Designing a nanobody against a Flavobacterium DUF1508 protein

The target is a DUF1508 domain-containing protein from Flavobacterium.

Target sequence: MFYKLFILGVFSIYRSKDGQYRFCFNSRKGKPLFTSSKFELRFECEDAVRVLQEAVGLLTFETTKNSDGSVTLVCQFATFLVKSRKFTTAFRQQKAVDELKRTAAKAEILDFSSALDVFPD

Starting nanobody sequence: QVQLVESGGGLVQAGGSLRLSCAASGFTVSTANMYWYRQAPGKEREWVAAILGARGNLRYADSVKGRFTISRDNAKNTVYLQMNSLKPEDTAVYYCNVRRVDPSFEIVHYWGQGTQVTVSA

Structure prediction before any mutation:
Amino acid sequence: MFYKLFILGVFSIYRSKDGQYRFCFNSRKGKPLFTSSKFELRFECEDAVRVLQEAVGLLTFETTKNSDGSVTLVCQFATFLVKSRKFTTAFRQQKAVDELKRTAAKAEILDFSSALDVFPD
Amino acid sequence: QVQLVESGGGLVQAGGSLRLSCAASGFTVSTANMYWYRQAPGKEREWVAAILGARGNLRYADSVKGRFTISRDNAKNTVYLQMNSLKPEDTAVYYCNVRRVDPSFEIVHYWGQGTQVTVSA
Repeated sequence: MFYKLFILGVFSIYRSKDGQYRFCFNSRKGKPLFTSSKFELRFECEDAVRVLQEAVGLLTFETTKNSDGSVTLVCQFATFLVKSRKFTTAFRQQKAVDELKRTAAKAEILDFSSALDVFPD
Repeated sequence: QVQLVESGGGLVQAGGSLRLSCAASGFTVSTANMYWYRQAPGKEREWVAAILGARGNLRYADSVKGRFTISRDNAKNTVYLQMNSLKPEDTAVYYCNVRRVDPSFEIVHYWGQGTQVTVSA
């Protein structure tokens, strides 16, 4: 069985400059499509990915129009939210939502936070 | 209005037990990530235990594993910390915490006033 890195969307867990954790859902081409709110603890972030994966059939998105005319989607969860990249067309917006809904439940989780984790909380 | 009120602290001899309570209002504990933290004199506040979301996954700091148990009573909207086999090193003010995500993508922490636990030799 040959694995193709660009067939599936993936979740990436990473640590931002302020030392807090986020996850990002990346497209098959590696583009960051959706980014989470911040988490103080790594295990919160991992749990949030699992919550999203389990809820993928029930996701609802709120559209926000940005000052430059682009749109951002927001999906609210009980304990976090995710926000899309900016989109200029409804077509690209819908493709990102479709990719998340189609692939997120079984997407791999790649944890890059331990490589940058010099000051763990 | 989110509020957390801790109770159940006190003075106890080493080897003893205490049960802390955190009564919550303004939100539903059953779907929240709920935390216990503690702060010993001269030290920074540290995470102790968590019960995560509707799934109820439990997490503990290494220093308390096997001795402390976090739980909740959803009907009473209350979180508990059962502390067994207490050591003088457990002496601290114990805080209940919840994290909320506001629409601006920001994490807001809510803390109780804390309850003092003092473990004597």

The target's site includes an acidic loop and helix, bearing E40, E44, D47 and E54 around the aromatic F43, and a region of strands and loop that includes Q76, T79 and L81. Numbering is sequential along each chain and follows no antibody scheme. Swaps are always in the binder, as is any residue below not marked as the target's. All structures and outcomes here are computed predictions, with no assay behind them.

1. Do R99K and F105T, both in CDR3, leave binding unchanged? Result: No, predicted binding goes up. K99 keeps the salt bridges that arginine makes with target E40 and E44. The small T105 gives up phenylalanine's packing against target S36, S37, L81 and K83, while I107 gains contact with target E40. Neither swap can be credited alone, and both carry forward.

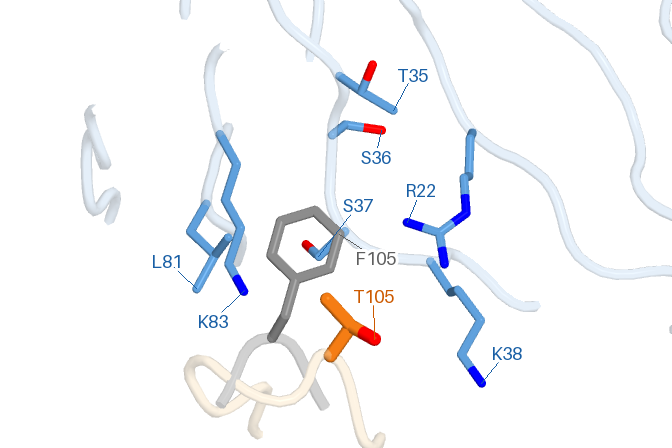
F105T near target S37, L81 and K83, with the old side chain gray, the new one orange and target residues blue. Each close-up shows one of several predicted models, with close polar atoms joined by dashes; the text goes by what most predictions agree on, which may be fewer bonds.

2. Could you say whether A50F, R55Y and N57Y in CDR2, with I107R in CDR3, are favourable for binding? Result: No, they are predicted to be very unfavourable. The variant cannot be placed reliably on the target, so its contacts are unknown. Before the swaps, A50 rests on target F43, R55 pairs with target D47 and E54, and N57 hydrogen-bonds to that same aspartate. Three aromatic rings may crowd this patch.

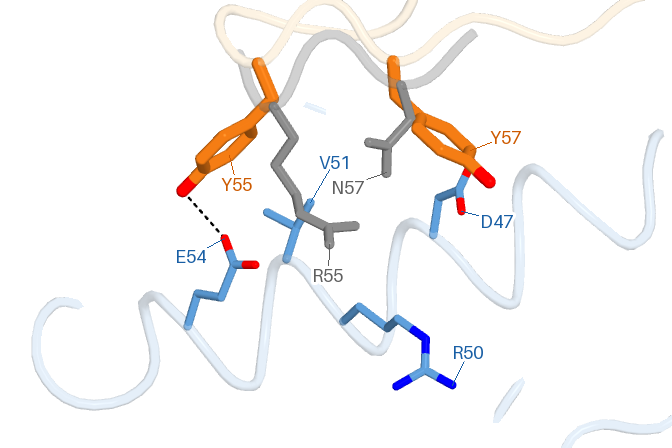
R55Y and N57Y with target D47, R50, V51 and E54.

3. Would a variant with T31D and Y35L in CDR1, plus R59I and I107T, be a stronger or a weaker candidate? Result: Neither; its predicted binding seems equivalent. L35 loses tyrosine's hydrogen bond to target E44, and I59 in CDR2 stays on target F43 but loses a salt bridge to target E46. New hydrogen bonds, from T107 to the backbone of target K38 and from Y37 to target E40, may compensate. The swaps are not kept.

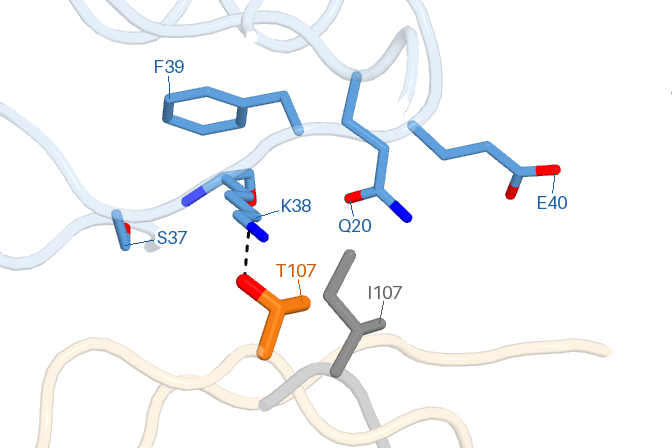
I107T with target S37, K38, F39 and E40.

4. True or false: R55Q with R59K makes the nanobody a weaker binder. Result: False; its predicted binding barely shifts. Q55 replaces salt bridges to target D47 and E54 with a hydrogen bond to the latter, and K59 still lies against target F43. A neutral polar side chain thus appears tolerable at 55, though neither swap is kept.

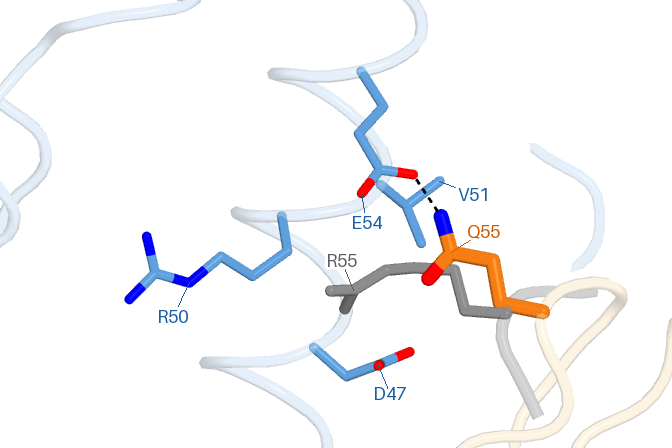
R55Q with target D47, R50, V51 and E54.

5. Do L52A in CDR2 and T105S in CDR3 leave binding unchanged? Result: No, modelled binding goes down. L52 covers target F43 and D47, whereas alanine only grazes the aspartate, and nearby R55 loses its salt bridge there. Position 105 touches the target lightly either way, so the missing leucine bulk is the likelier cause.

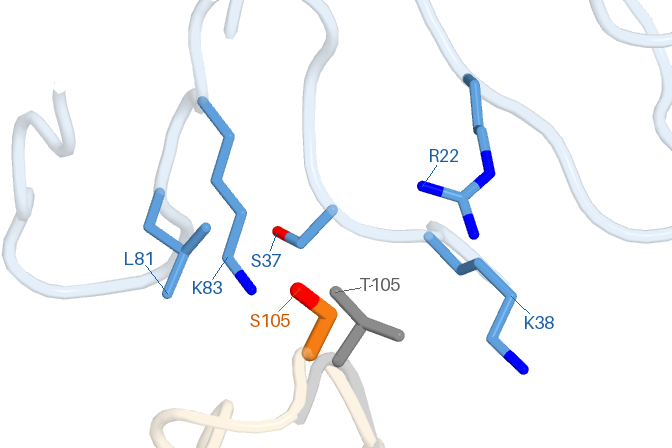
T105S with target S37, K38, L81 and K83.

6. Are N33Y in CDR1 and V101N in CDR3 a favourable change? Result: No, the prediction is strongly unfavourable. Y33 keeps asparagine's contact with target T79 and adds a hydrogen bond to target D47. N101 settles against target T79, which valine only brushes. These apparent gains do not explain the loss.

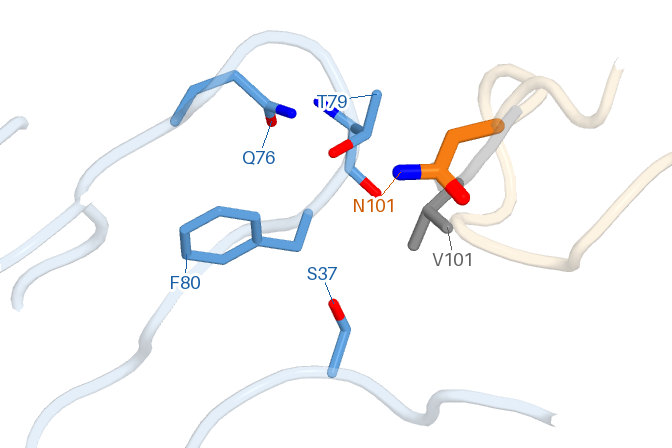
V101N with target S37, Q76, T79 and F80.

7. Would the T31L, N57T, R100Y and T105W variant be a stronger or a weaker candidate? Result: Stronger, the prediction suggests. Where T105 hardly reaches the target, tryptophan spreads across target S37, L81, V82 and K83. T57 preserves the hydrogen bond to target D47, while L31 and Y100 only skim the loop at target A78. The broad ring plausibly helps by burying nonpolar surface, although it is not tested alone. All four swaps carry forward.

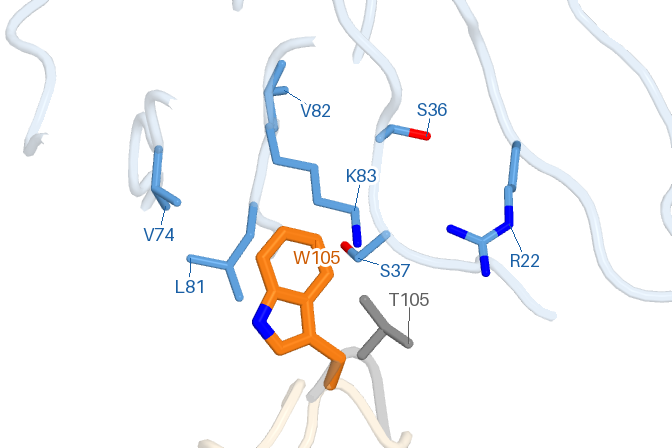
T105W with target S37, L81, V82 and K83.

8. True or false: D102S with I107H, both in CDR3, weakens binding. Result: False, the nanobody is predicted to bind more strongly. D102 has no lasting contact, but now both S102 and V101 make backbone hydrogen bonds to target Q76. H107 gives up isoleucine's packing on target K38, F39 and E40, and W105 shifts away from target S37 and K83. The loop appears to reseat itself against the target's strands. This variant becomes the best design so far.

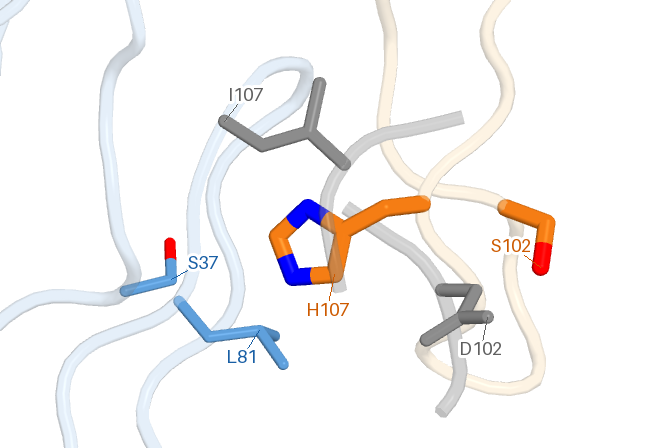
I107H and D102S with target S37 and L81, the old binder laid onto the new pose.

9. Do N33E and S102T leave binding unchanged? Result: No, computed binding falls sharply. E33 still meets target T79, but T102 lacks serine's backbone hydrogen bond to target Q76, and both L52 and R55 lose contacts with target D47. An added negative charge beside an acidic surface may contribute, as may the branched side chain at 102.

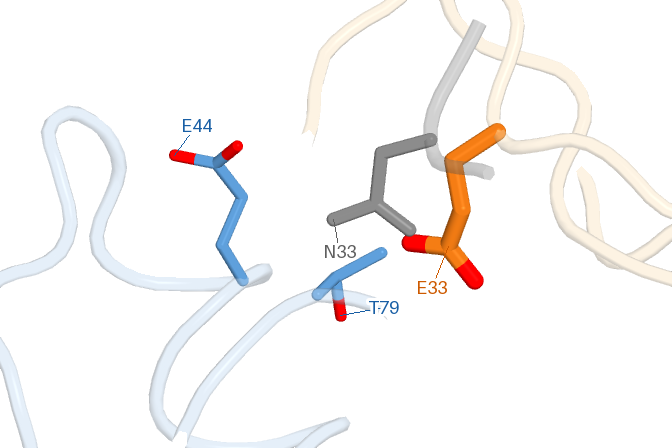
N33E with target E44 and T79.

10. Could you say whether N33D with Y35F favours binding? Result: No, the pair is predicted to be highly unfavourable. D33 stays on target T79 but brings a negative charge close to target E44. F35 packs against target L41, F43 and E44, without the hydroxyl that bonds to that glutamate. Variant 3 loses the same bond at no net cost, which makes repulsion at 33 the stronger suspect.

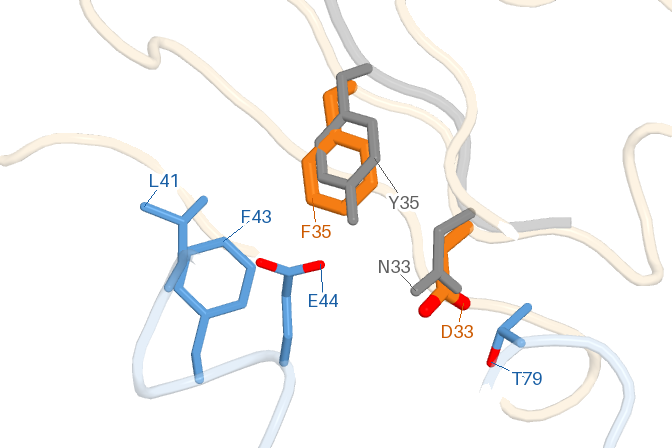
Y35F and N33D with target L41, F43, E44 and T79.

11. Would R59V with V101L give a stronger or a weaker candidate? Result: Weaker, by the prediction. V59 keeps the contact with target F43. In the best design so far, V101 nestles among target Q76, T79, F80 and L81, its backbone bonding to target Q76 and A78. Leucine loses these bonds and makes only glancing contacts, suggesting that the longer side chain does not fit.

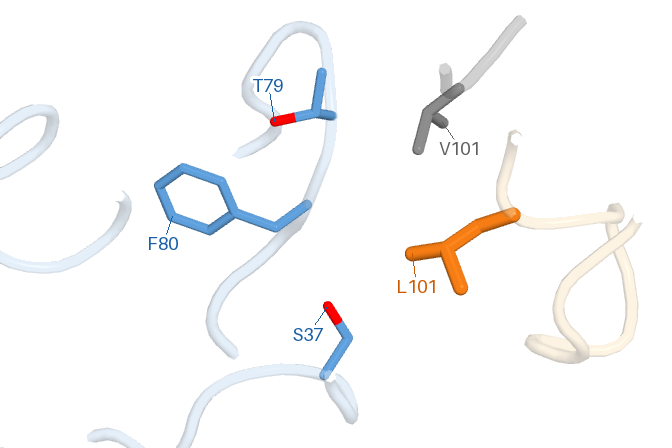
V101L with target S37, T79 and F80, the old binder laid onto the new pose.

12. True or false: N33E with R55Y makes a weaker binder. Result: True, it is predicted to be much weaker. No dependable bound arrangement emerges, so new contacts cannot be read. The swaps put an acid where N33 meets target T79 and remove the arginine that pairs with target D47 and E54. Both make the binder more negative, which probably suits this acidic site poorly.

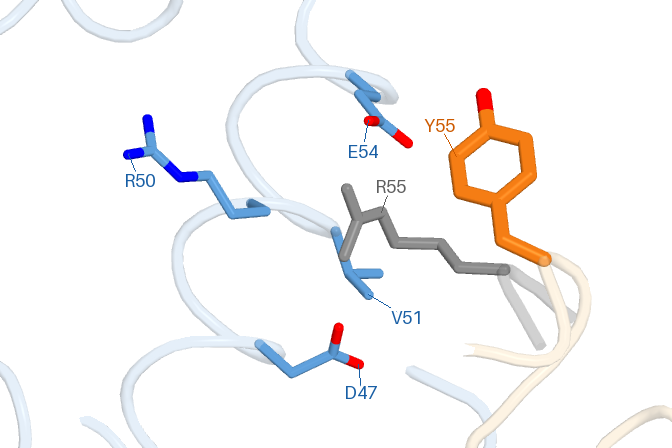
R55Y with target D47, R50, V51 and E54, the variant laid onto the earlier design's pose.

13. Do L31I, Y100R, P103S and H109N leave binding unchanged? Result: No, predicted binding goes down. The four replaced residues touch the target only faintly, and N109 even gains a hydrogen bond to target E40. However, K99 loses its salt bridge to target E44, and V101 its backbone bond to target Q76. The three CDR3 swaps may act indirectly by altering the loop's shape.

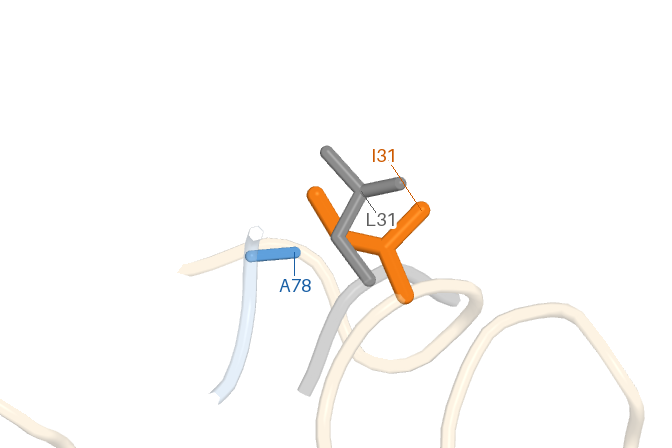
L31I with target A78.

14. Is L52F with P103Y a favourable change? Result: No, it is computed to be very unfavourable, and the variant's position on the target is uncertain. L52 fits against target F43 and D47, while P103 just brushes target Q76. A rigid ring may be too bulky at 52, or losing proline may loosen CDR3, but there are no reliable contacts to decide between these ideas.

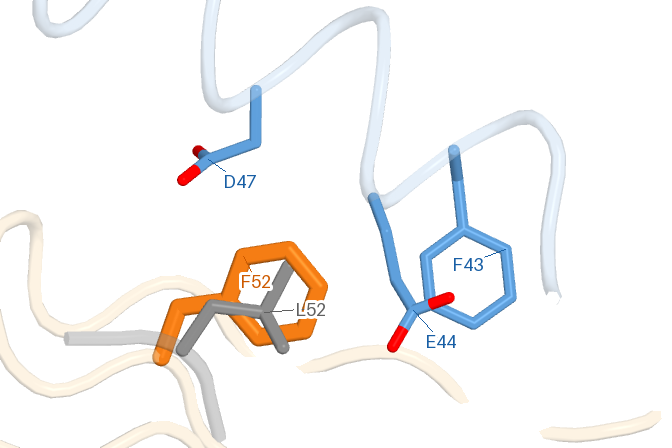
L52F with target F43, E44 and D47.

15. Would the Y35Q and W105H variant be a stronger or a weaker candidate? Result: Neither; it is modelled as about equivalent. Q35 preserves the hydrogen bond to target E44. W105 lies across target E62, T64, V74, Q76 and L81; the smaller histidine covers only the last two but hydrogen-bonds to target E62 and Q76. Polar bonds may make up for lost packing. The best design so far stays as it is.

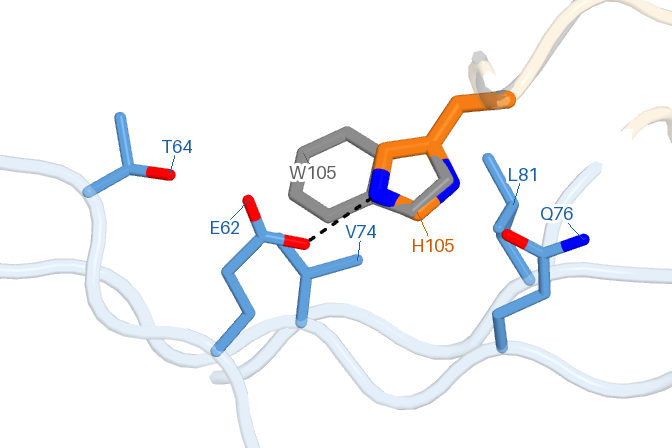
W105H with target E62, T64, V74, Q76 and L81.

16. True or false: L31V, Y35M, L52V and K99N together weaken binding. Result: True, predicted binding is far weaker, and no trustworthy complex results. Neutral N99 cannot replace lysine's salt bridges to target E40 and E44, M35 lacks tyrosine's hydroxyl, and V52 is shorter than the leucine that reaches target F43. Any of these could contribute.

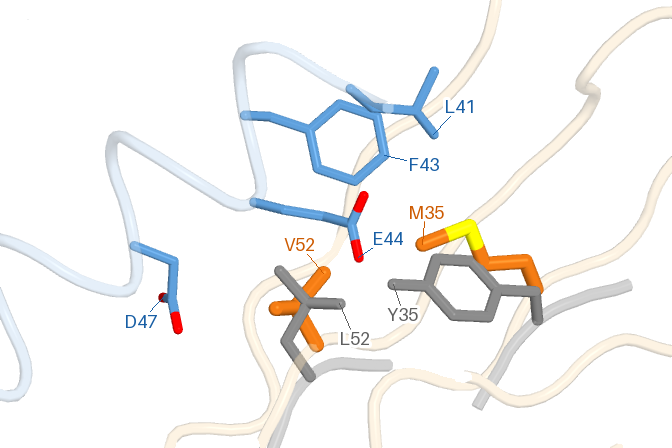
Y35M and L52V with target L41, F43, E44 and D47.

17. Do Y35R and K99E leave binding unchanged? Result: No, expected binding drops steeply. R35 takes over the salt bridges to target E40 and E44 from K99, but E99 now sets a like charge near target E40. V101 also loses its hold on target Q76. Supplying the positive charge from CDR1 apparently cannot make up for reversing it in CDR3.

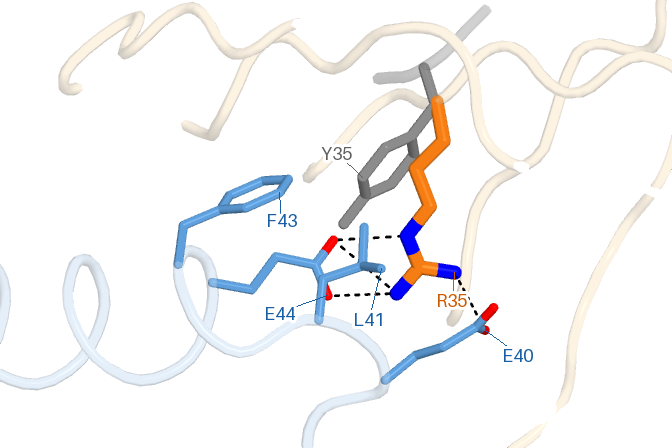
Y35R with target E40, L41, F43 and E44.

18. Could you say whether L31I with V108A is favourable? Result: No, it is predicted to be markedly unfavourable. Position 31 only skims target A78 and T79 either way, and position 108 in CDR3 has no stable target contact, so direct contacts do not explain the loss. Elsewhere, packing on target D47, V51 and Q76 is lost, hinting that V108 may support the binder's shape.

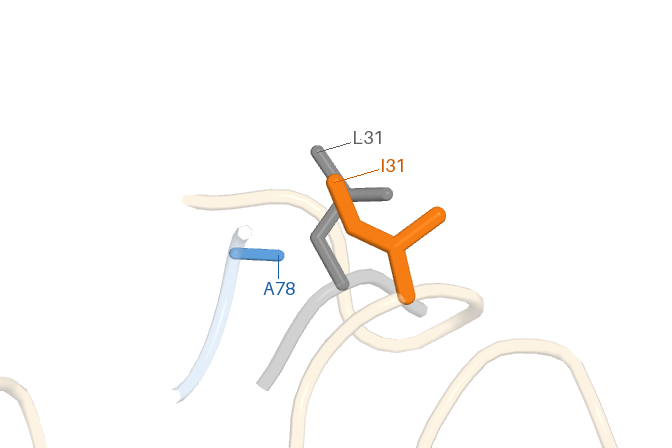
L31I beside target A78.

The best design overall is variant 8, which is predicted to bind far better than the start. It carries T31L, N57T, R99K, R100Y, D102S, F105W and I107H.

Final sequence: QVQLVESGGGLVQAGGSLRLSCAASGFTVSLANMYWYRQAPGKEREWVAAILGARGTLRYADSVKGRFTISRDNAKNTVYLQMNSLKPEDTAVYYCNVKYVSPSWEHVHYWGQGTQVTVSA

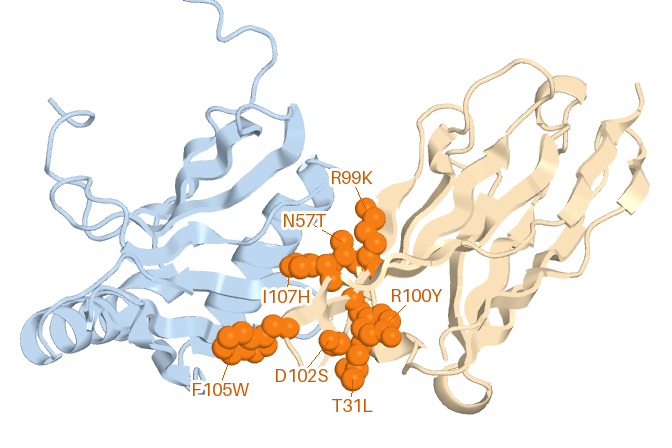
The whole final complex, with the target pale blue, the binder pale orange and the side chains that differ from the start as orange spheres.

What, then, does this target want? Since every variant combines swaps, the preferences at single positions are inferences. On the acidic side, the predictions favour a positive residue at 99 to pair with target E40 and E44, and leucine at 52 against target F43 and D47, with W47, A50 and R59 also surrounding that phenylalanine. Y35, R55 and T57 supply polar partners for the target's acids, and glutamine appears tolerable at 35 or 55.

Toward the strands and their loop, the predictions favour a small, neutral asparagine at 33, a compact valine at 101 and serine at 102, the last two offering their backbones to target Q76. At 105 they favour a ring, tryptophan or histidine, over target L81. They disfavour variants with acids at 33 or 99, tyrosine at 33 or 55, a larger or smaller residue at 52, or a replacement for V101. They also suggest care with CDR3 residues that hardly meet the target, since these may hold the contacting residues in place.